Mutations in an antibody Fv against an AbrB-family DNA-binding domain

The target was the looped-hinge helix DNA-binding domain, AbrB family, from Mesotoga.

Target sequence: MSTRLLRPTERGQITIPKEARDKLKITPDSRFKVSVEGDKIIYQLVSPFDMIVKEFQKEAEARGYTKEELENELEKVRKKLFKEIYDESDD

Starting Fv, numbered sequentially along each chain: VH: EVQLVQSGAEVKKPGASVKVSCKASGYNFTFYYMSWVRQAPGQRLEWMGYINPINGRTKYNEKFTGRVTITRDTSASTAYMELSSLRSEDTAVYYCARDSGPLGYLLGGAFAYWGQGTLVTVSS VL: DIQMTQSPSSLSASVGDRVTITCRASQDISNNLNWYQQKPGKAPKLLLYYASRLESGVPSRFSGSGSGTDYTLTISSLQPEDFATYFCQQSYSRRFTFGGGTKVEIK

Predicted structure:
Amino acid sequence: MSTRLLRPTERGQITIPKEARDKLKITPDSRFKVSVEGDKIIYQLVSPFDMIVKEFQKEAEARGYTKEELENELEKVRKKLFKEIYDESDD
Amino acid sequence: EVQLVQSGAEVKKPGASVKVSCKASGYNFTFYYMSWVRQAPGQRLEWMGYINPINGRTKYNEKFTGRVTITRDTSASTAYMELSSLRSEDTAVYYCARDSGPLGYLLGGAFAYWGQGTLVTVSS
Amino acid sequence: DIQMTQSPSSLSASVGDRVTITCRASQDISNNLNWYQQKPGKAPKLLLYYASRLESGVPSRFSGSGSGTDYTLTISSLQPEDFATYFCQQSYSRRFTFGGGTKVEIK
């Protein structure tokens, strides 16, 4: 990926370059942790696994799952989630 | 708020194809399977297939073998269903429906969210 | 495929009546049974899932029971907005199948 100079809008918006979006599989649902170190702004892509676990917790709370019920469901999911997220062989 | 908005009604001739879109909003599109379900006039609901939006893998009802193709565009949060070699008995309302559980977990396989439906009329 | 048989196919009832609708699966589906309401020209609305769990926002007059192959939807006191068609659906198999429906009409 080549070095680029980006100009933010008046509202501070910067477009993530398409090549970076393709390489990291960034979608509109992707999330980043942002930090500043010296003259650098560091955007770190949040793991899809962490995002799915958060979605599980949200849905389980909405449905009235107990902590124990949720943990049991998450245990089942952990064994399979790698294949679902990273598109490994799942036959 | 979860919303599924489908493309408009279609009128087709026998032998043609139709492609219906379903634009999703209000949730993380890639974390829930999307199903397609149809209903012919006066008939029961009939599940056609689903797609895993993360990897694009599908499972189809064998009744539609070789005629149905479900795809998605993750950047547009949109699923598509294409039905080919249309016959008059394919006249129906076609729905997209989101699975209730993330990747089918948490008692998945219920459909809490539906598109508004797309009428496809196949006539000569 | 798992066959889902509903009965009756239609019924007539008055506001305030208790209504029961049955759904039979061709094999044990271990409570993986969902119920939907559908009004003319509208998409189905999920009422109950896992045989007896009430979907958020659904009135408590709707209840579900059953196990194994036999399941029942009950409306304890029918309201004017409840005149609709009701479908069961199994989710035991990922090849989802629906019942033929029960039309509830005003007497």

All structures and mutational effects described here were inferred from computational predictions, not measured.

1. Heavy-chain I54F in CDR-H2 was combined with S100V and G101F in CDR-H3. The starting design had no reliable pose from which to assign contacts. Predicted affinity rose sharply, and this variant became the reference. F54 lay against target P48 and I85, V100 against R63, and F101 against F56, E59, A60 and Y65. The added nonpolar surface probably anchored both loops, although the individual contributions were not separated.

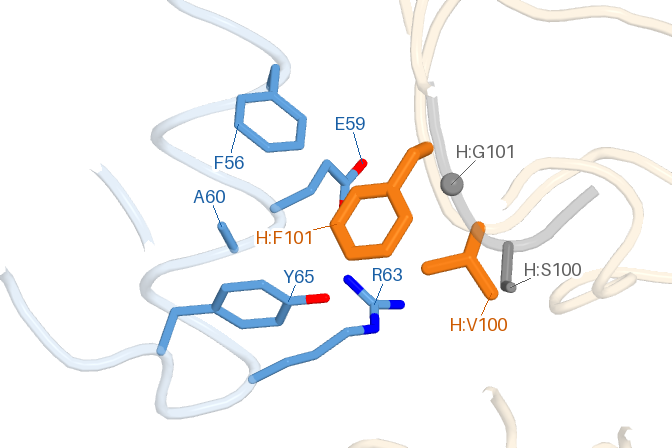
Heavy-chain G101F and S100V near target F56, E59, A60, R63 and Y65, with old side chains gray, new ones orange and target residues blue. Only one of the repeated predictions is pictured each time, with dashes for its possible hydrogen bonds; the text goes by what most predictions agree on, which may be fewer bonds.

2. Heavy-chain F54V was paired with light-chain Y49S and R53G. F54 had contacted target P48 and I85, framework Y49 had touched R63, and R53 in CDR-L2 had rested on Y65 while forming a salt bridge with E69. The mutations were predicted to be very harmful. No credible pose remained, plausibly because shorter side chains withdrew support from both ends of the interface.

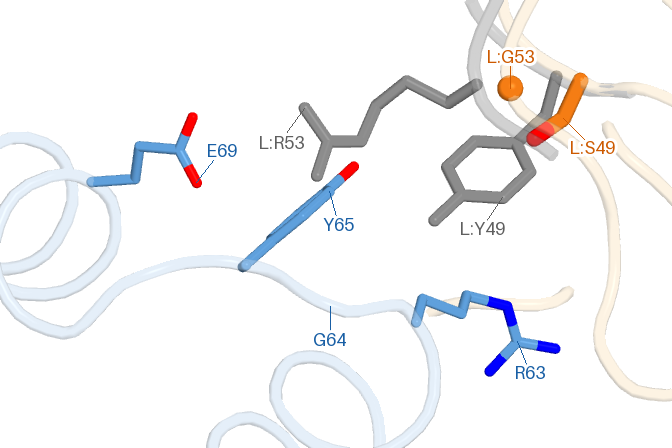
Light-chain R53G and Y49S with target R63, Y65 and E69.

3. The next variant carried heavy-chain Y27I and F101A. Y27 in CDR-H1 had only grazed target D29, whereas F101 had lain among F56, E59, A60 and Y65. The modelled interaction became far weaker, and the complex could not be placed reliably. Removal of the well-engaged F101 ring was the likelier cause, though it was not tested alone.

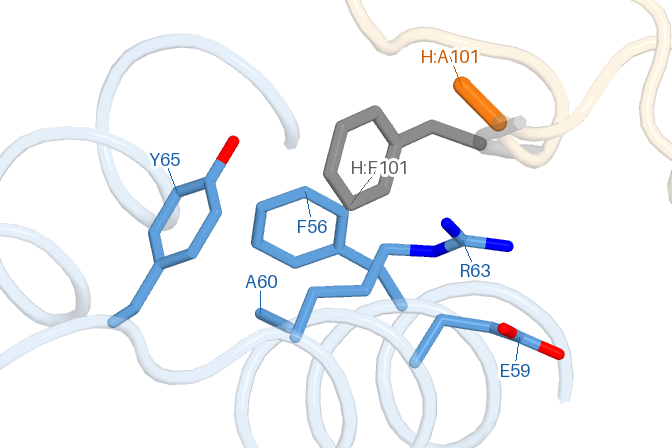
Heavy-chain F101A with target F56, E59, A60 and Y65.

4. Heavy-chain G104V added a side chain where CDR-H3 had skimmed target K76, V77, K80, L81 and E84. Predicted affinity fell. V104 reached V77 and L81, but heavy-chain Y105 lost its hydrogen bond to target Y65, and heavy-chain Y32 left E59. The loop may have needed glycine's small size or backbone freedom more than extra hydrophobic contact.

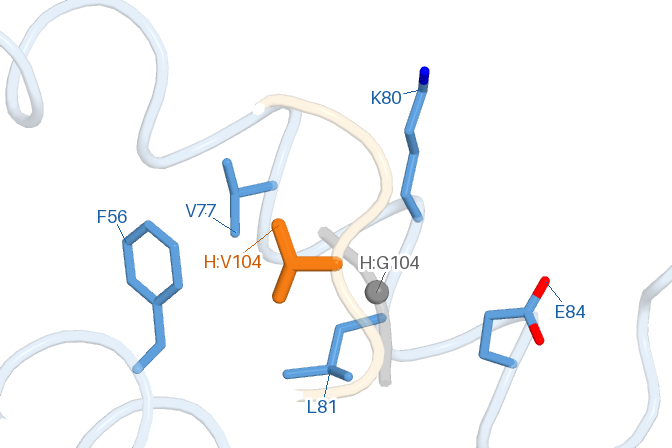
Heavy-chain G104V with target V77, K80, L81 and E84.

5. Heavy-chain N28S shortened a CDR-H1 residue that touched target D29. It was predicted to improve binding and was carried forward. S28 kept that contact, while heavy-chain T30 gained a hydrogen bond to D29 and F31 moved against it. Heavy-chain N52 also bonded to target E84. The smaller side chain may have let CDR-H1 settle closer to the target loop.

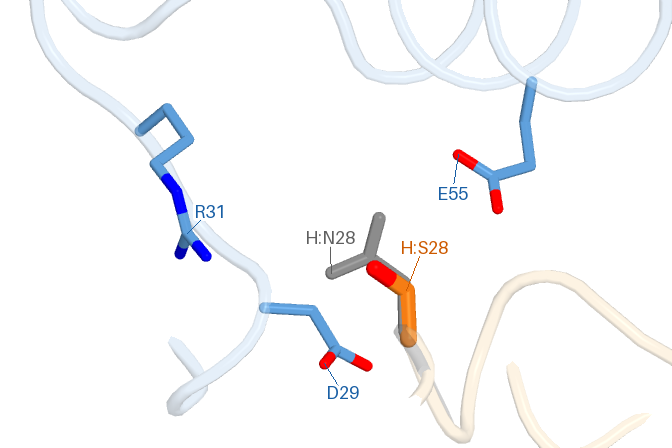
Heavy-chain N28S with target D29, R31 and E55.

6. Heavy-chain G104I and Y113V were introduced with light-chain R53L. G104 had brushed the target helix around V77 and L81, Y113 had grazed R63, and R53 had engaged Y65 and E69. Predicted affinity decreased steeply. I104 met target F56 and V77, V113 had no stable contact, and L53 kept Y65 without the E69 salt bridge. Heavy-chain R98 also approached the like-charged target R63. Both loop crowding and poorer charge pairing could have contributed.

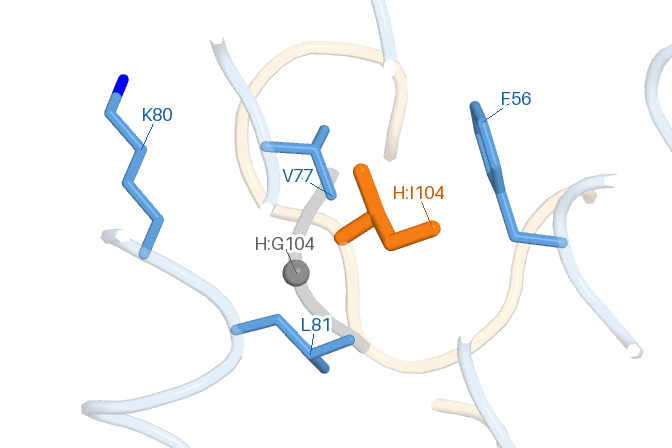
Heavy-chain G104I with target F56, V77, K80 and L81.

7. Heavy-chain F54I and F101L replaced the rings contacting target P48 and I85 and the patch around F56 and Y65, respectively. The pair was predicted to impair binding severely. I54 only brushed I52 and I85, L101 retained just E59, and heavy-chain R98 lost its salt bridge to E59. Hydrophobicity alone appeared insufficient, with branched side chains covering less than the flat rings had.

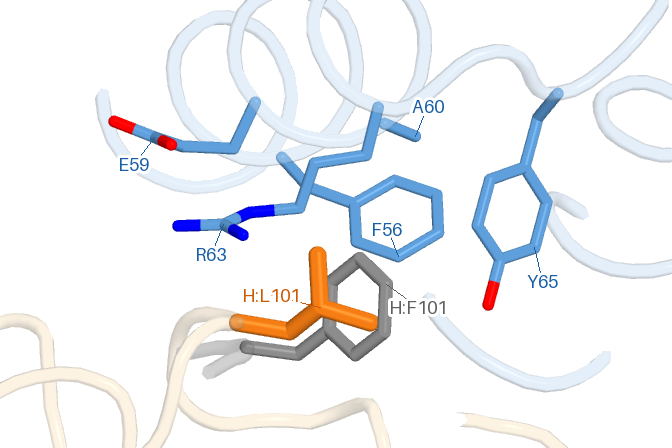
Heavy-chain F101L with target F56, E59, A60 and Y65.

8. Heavy-chain V100D and light-chain Y49W altered residues that both touched target R63. The modelled interaction got weaker. D100 formed a salt bridge with R63 and W49 added Y65, but heavy-chain Y32 lost target E59 and heavy-chain P102 lost I52. The new ion pair may not have repaid the cost of desolvating aspartate, or the larger ring may have shifted the fit.

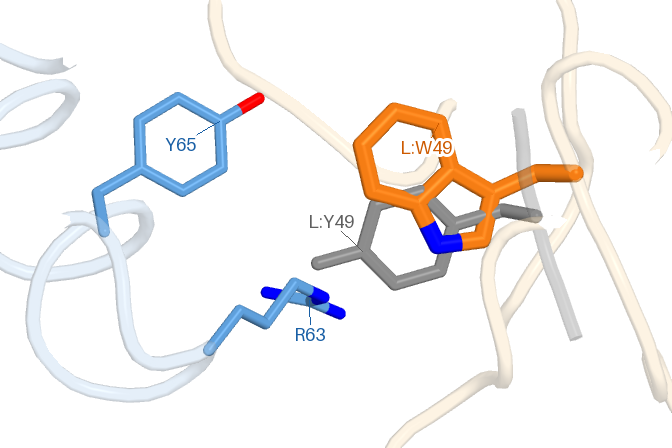
Light-chain Y49W with target R63 and Y65.

9. Heavy-chain V100L and L103P changed CDR-H3 where V100 met target R63 and L103 lightly touched I52 and L81. Predicted affinity fell markedly. L100 kept R63 and P103 rested on L81, but heavy-chain F101 lost target Y65, and heavy-chain Y32 and R98 lost their interactions with E59. Proline's constrained backbone or leucine's extra length may have distorted the loop.

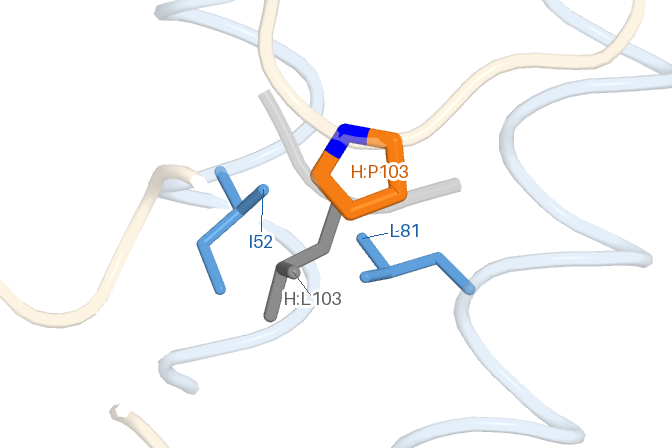
Heavy-chain L103P with target I52 and L81.

10. Light-chain Y49F was combined with R94S in CDR-L3. Y49 had contacted target R63, while R94 had touched D91 and sat near the like-charged K80. The mutations were predicted to be harmless but brought no clear gain, so the reference stood. F49 contacted R63 and Y65, and S94 made no lasting contact. Neither the tyrosine hydroxyl nor the arginine seemed essential.

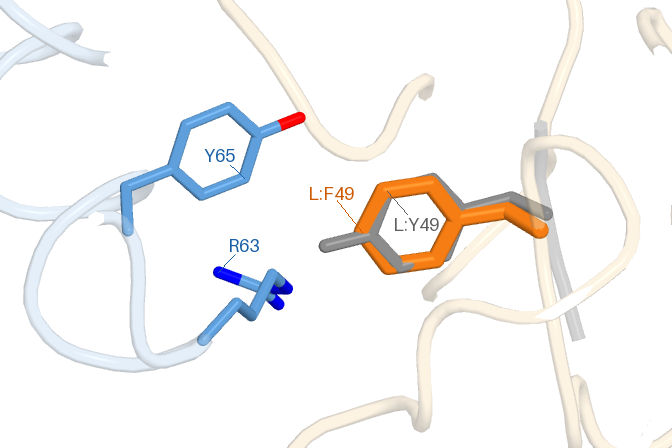
Light-chain Y49F with target R63 and Y65.

11. Heavy-chain F54M accompanied light-chain Y49V and R53S. The original residues had engaged target P48 and I85, R63, and Y65 and E69, respectively. Predicted affinity dropped drastically, leaving no dependable pose. As in variant 2, aromatic surfaces and a salt bridge were removed together, so the loss could not be assigned to one position.

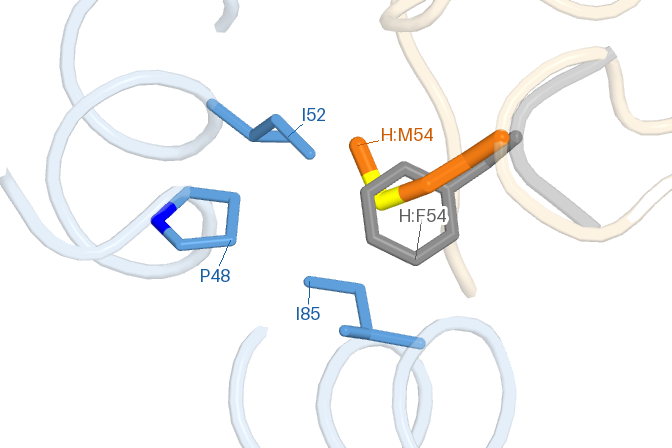
Heavy-chain F54M with target P48, I52 and I85.

12. Heavy-chain T30S and R57K were conservative mutations. T30 had hydrogen-bonded to target D29, and R57 to the backbone of D87 and E88. Predicted affinity was essentially unchanged, and neither was retained. S30 and K57 preserved those bonds, suggesting that a hydroxyl and a long basic side chain sufficed.

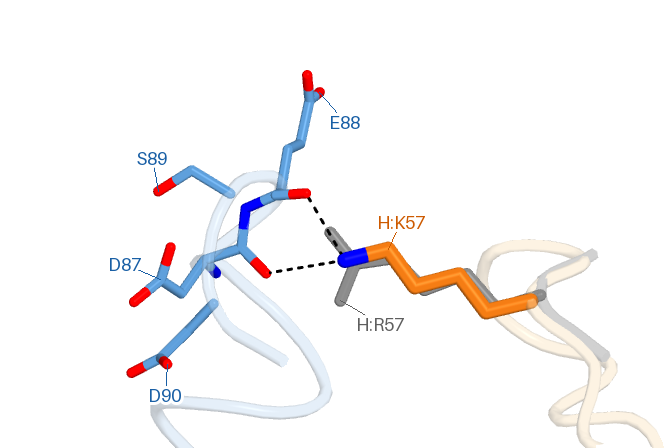
Heavy-chain R57K with target D87, E88, S89 and D90.

13. Heavy-chain F31W and N55V were tested together. F31 in CDR-H1 had contacted target D29, M51 and I52, while N55 in CDR-H2 had grazed E84. Predicted affinity increased, making this the reference. W31 kept the old contacts and extended to P48 and E55, whereas V55 only brushed K25, E84 and I85. Heavy-chain T30 gained a hydrogen bond to target T27. Broader coverage by the indole ring was a plausible explanation, although V55 may have contributed.

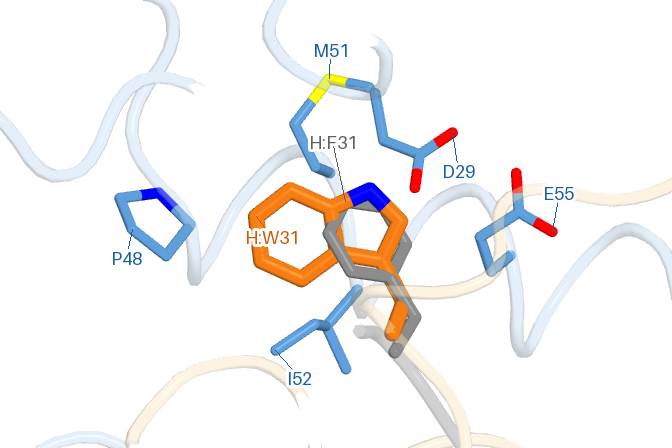
Heavy-chain F31W with target D29, P48, M51, I52 and E55.

14. Heavy-chain F29I was paired with N52L. The F29 backbone had hydrogen-bonded to target D29, and N52 to the backbone of E84. The modelled interaction weakened greatly. I29 lost steady contact, L52 touched E84 without bonding, and heavy-chain S28 and T30 lost interactions with the target's T27–D29 loop. F29 usually supports CDR-H1 from within, so a reshaped loop and the missing N52 amide were both plausible causes.

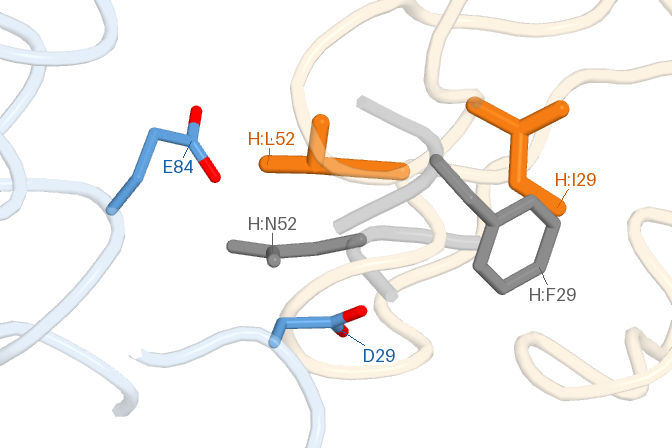
Heavy-chain N52L and F29I with target D29 and E84.

15. Heavy-chain P53S and Y105P were combined with light-chain R94N. P53 had no stable target contact, Y105 had touched F56 and V77 and hydrogen-bonded to E73, and R94 had grazed E84. The combination was predicted to be helpful and was adopted. None of the new residues held a steady contact, but heavy-chain V55 settled against target I85, L103 against L81, and R57 bonded to the E84 backbone. Direct contacts did not explain the gain, which may have reflected altered loop conformations.

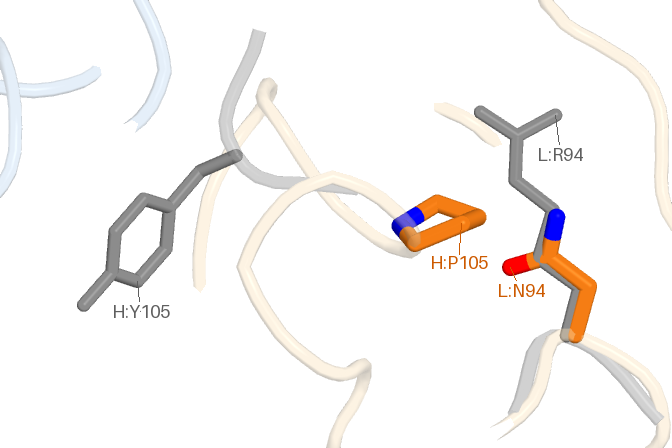
Heavy-chain Y105P and light-chain R94N, with the previous binder superimposed on the new pose and no target residue near enough to draw.

Variant 15 was the best design, with a confidently modelled interface and far higher predicted affinity than the start. It carried heavy-chain N28S, F31W, P53S, I54F, N55V, S100V, G101F and Y105P, and light-chain R94N.

Final sequence: VH: EVQLVQSGAEVKKPGASVKVSCKASGYSFTWYYMSWVRQAPGQRLEWMGYINSFVGRTKYNEKFTGRVTITRDTSASTAYMELSSLRSEDTAVYYCARDVFPLGPLLGGAFAYWGQGTLVTVSS VL: DIQMTQSPSSLSASVGDRVTITCRASQDISNNLNWYQQKPGKAPKLLLYYASRLESGVPSRFSGSGSGTDYTLTISSLQPEDFATYFCQQSYSNRFTFGGGTKVEIK

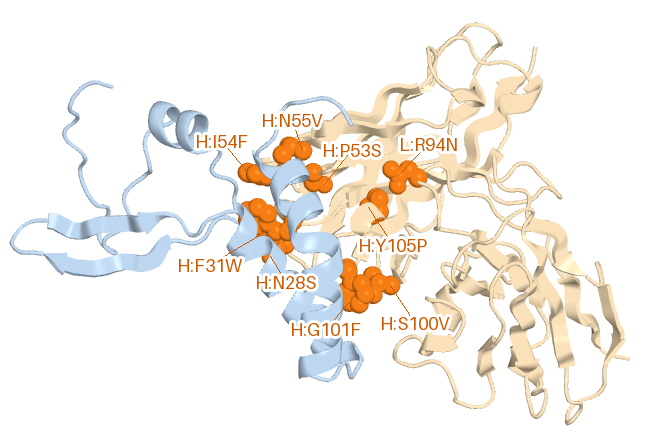
The final complex, with the target pale blue, the binder pale orange and side chains differing from the start as orange spheres.

Overall, the predictions favored aromatic coverage of the target's helices: heavy-chain W31 over P48, M51 and I52, F54 over P48 and I85, and F101 between F56 and Y65. Heavy-chain P102, L103, L106 and L107 extended the nonpolar contact across target I52, F56, V77 and L81.

Polar partners surrounded this surface. The target's T27–D29 loop suited small hydroxyl residues at heavy-chain 28 and 30. Target E84 paired with heavy-chain Y33, N52 and R57, and E59 with Y32 and R98. Target R63 met heavy-chain V100 and Y113 and light-chain E55, while E69 paired with light-chain R53.

The predictions disfavored branched side chains at heavy-chain 104. Mutations seen only in combination warranted more tentative caution: replacing the rings at heavy-chain 54 and 101 or light-chain 49 with non-aromatic residues, removing light-chain R53, or disturbing heavy-chain F29, N52, V100 and L103. Added contacts, even a salt bridge, were not favored when established ones were lost in exchange.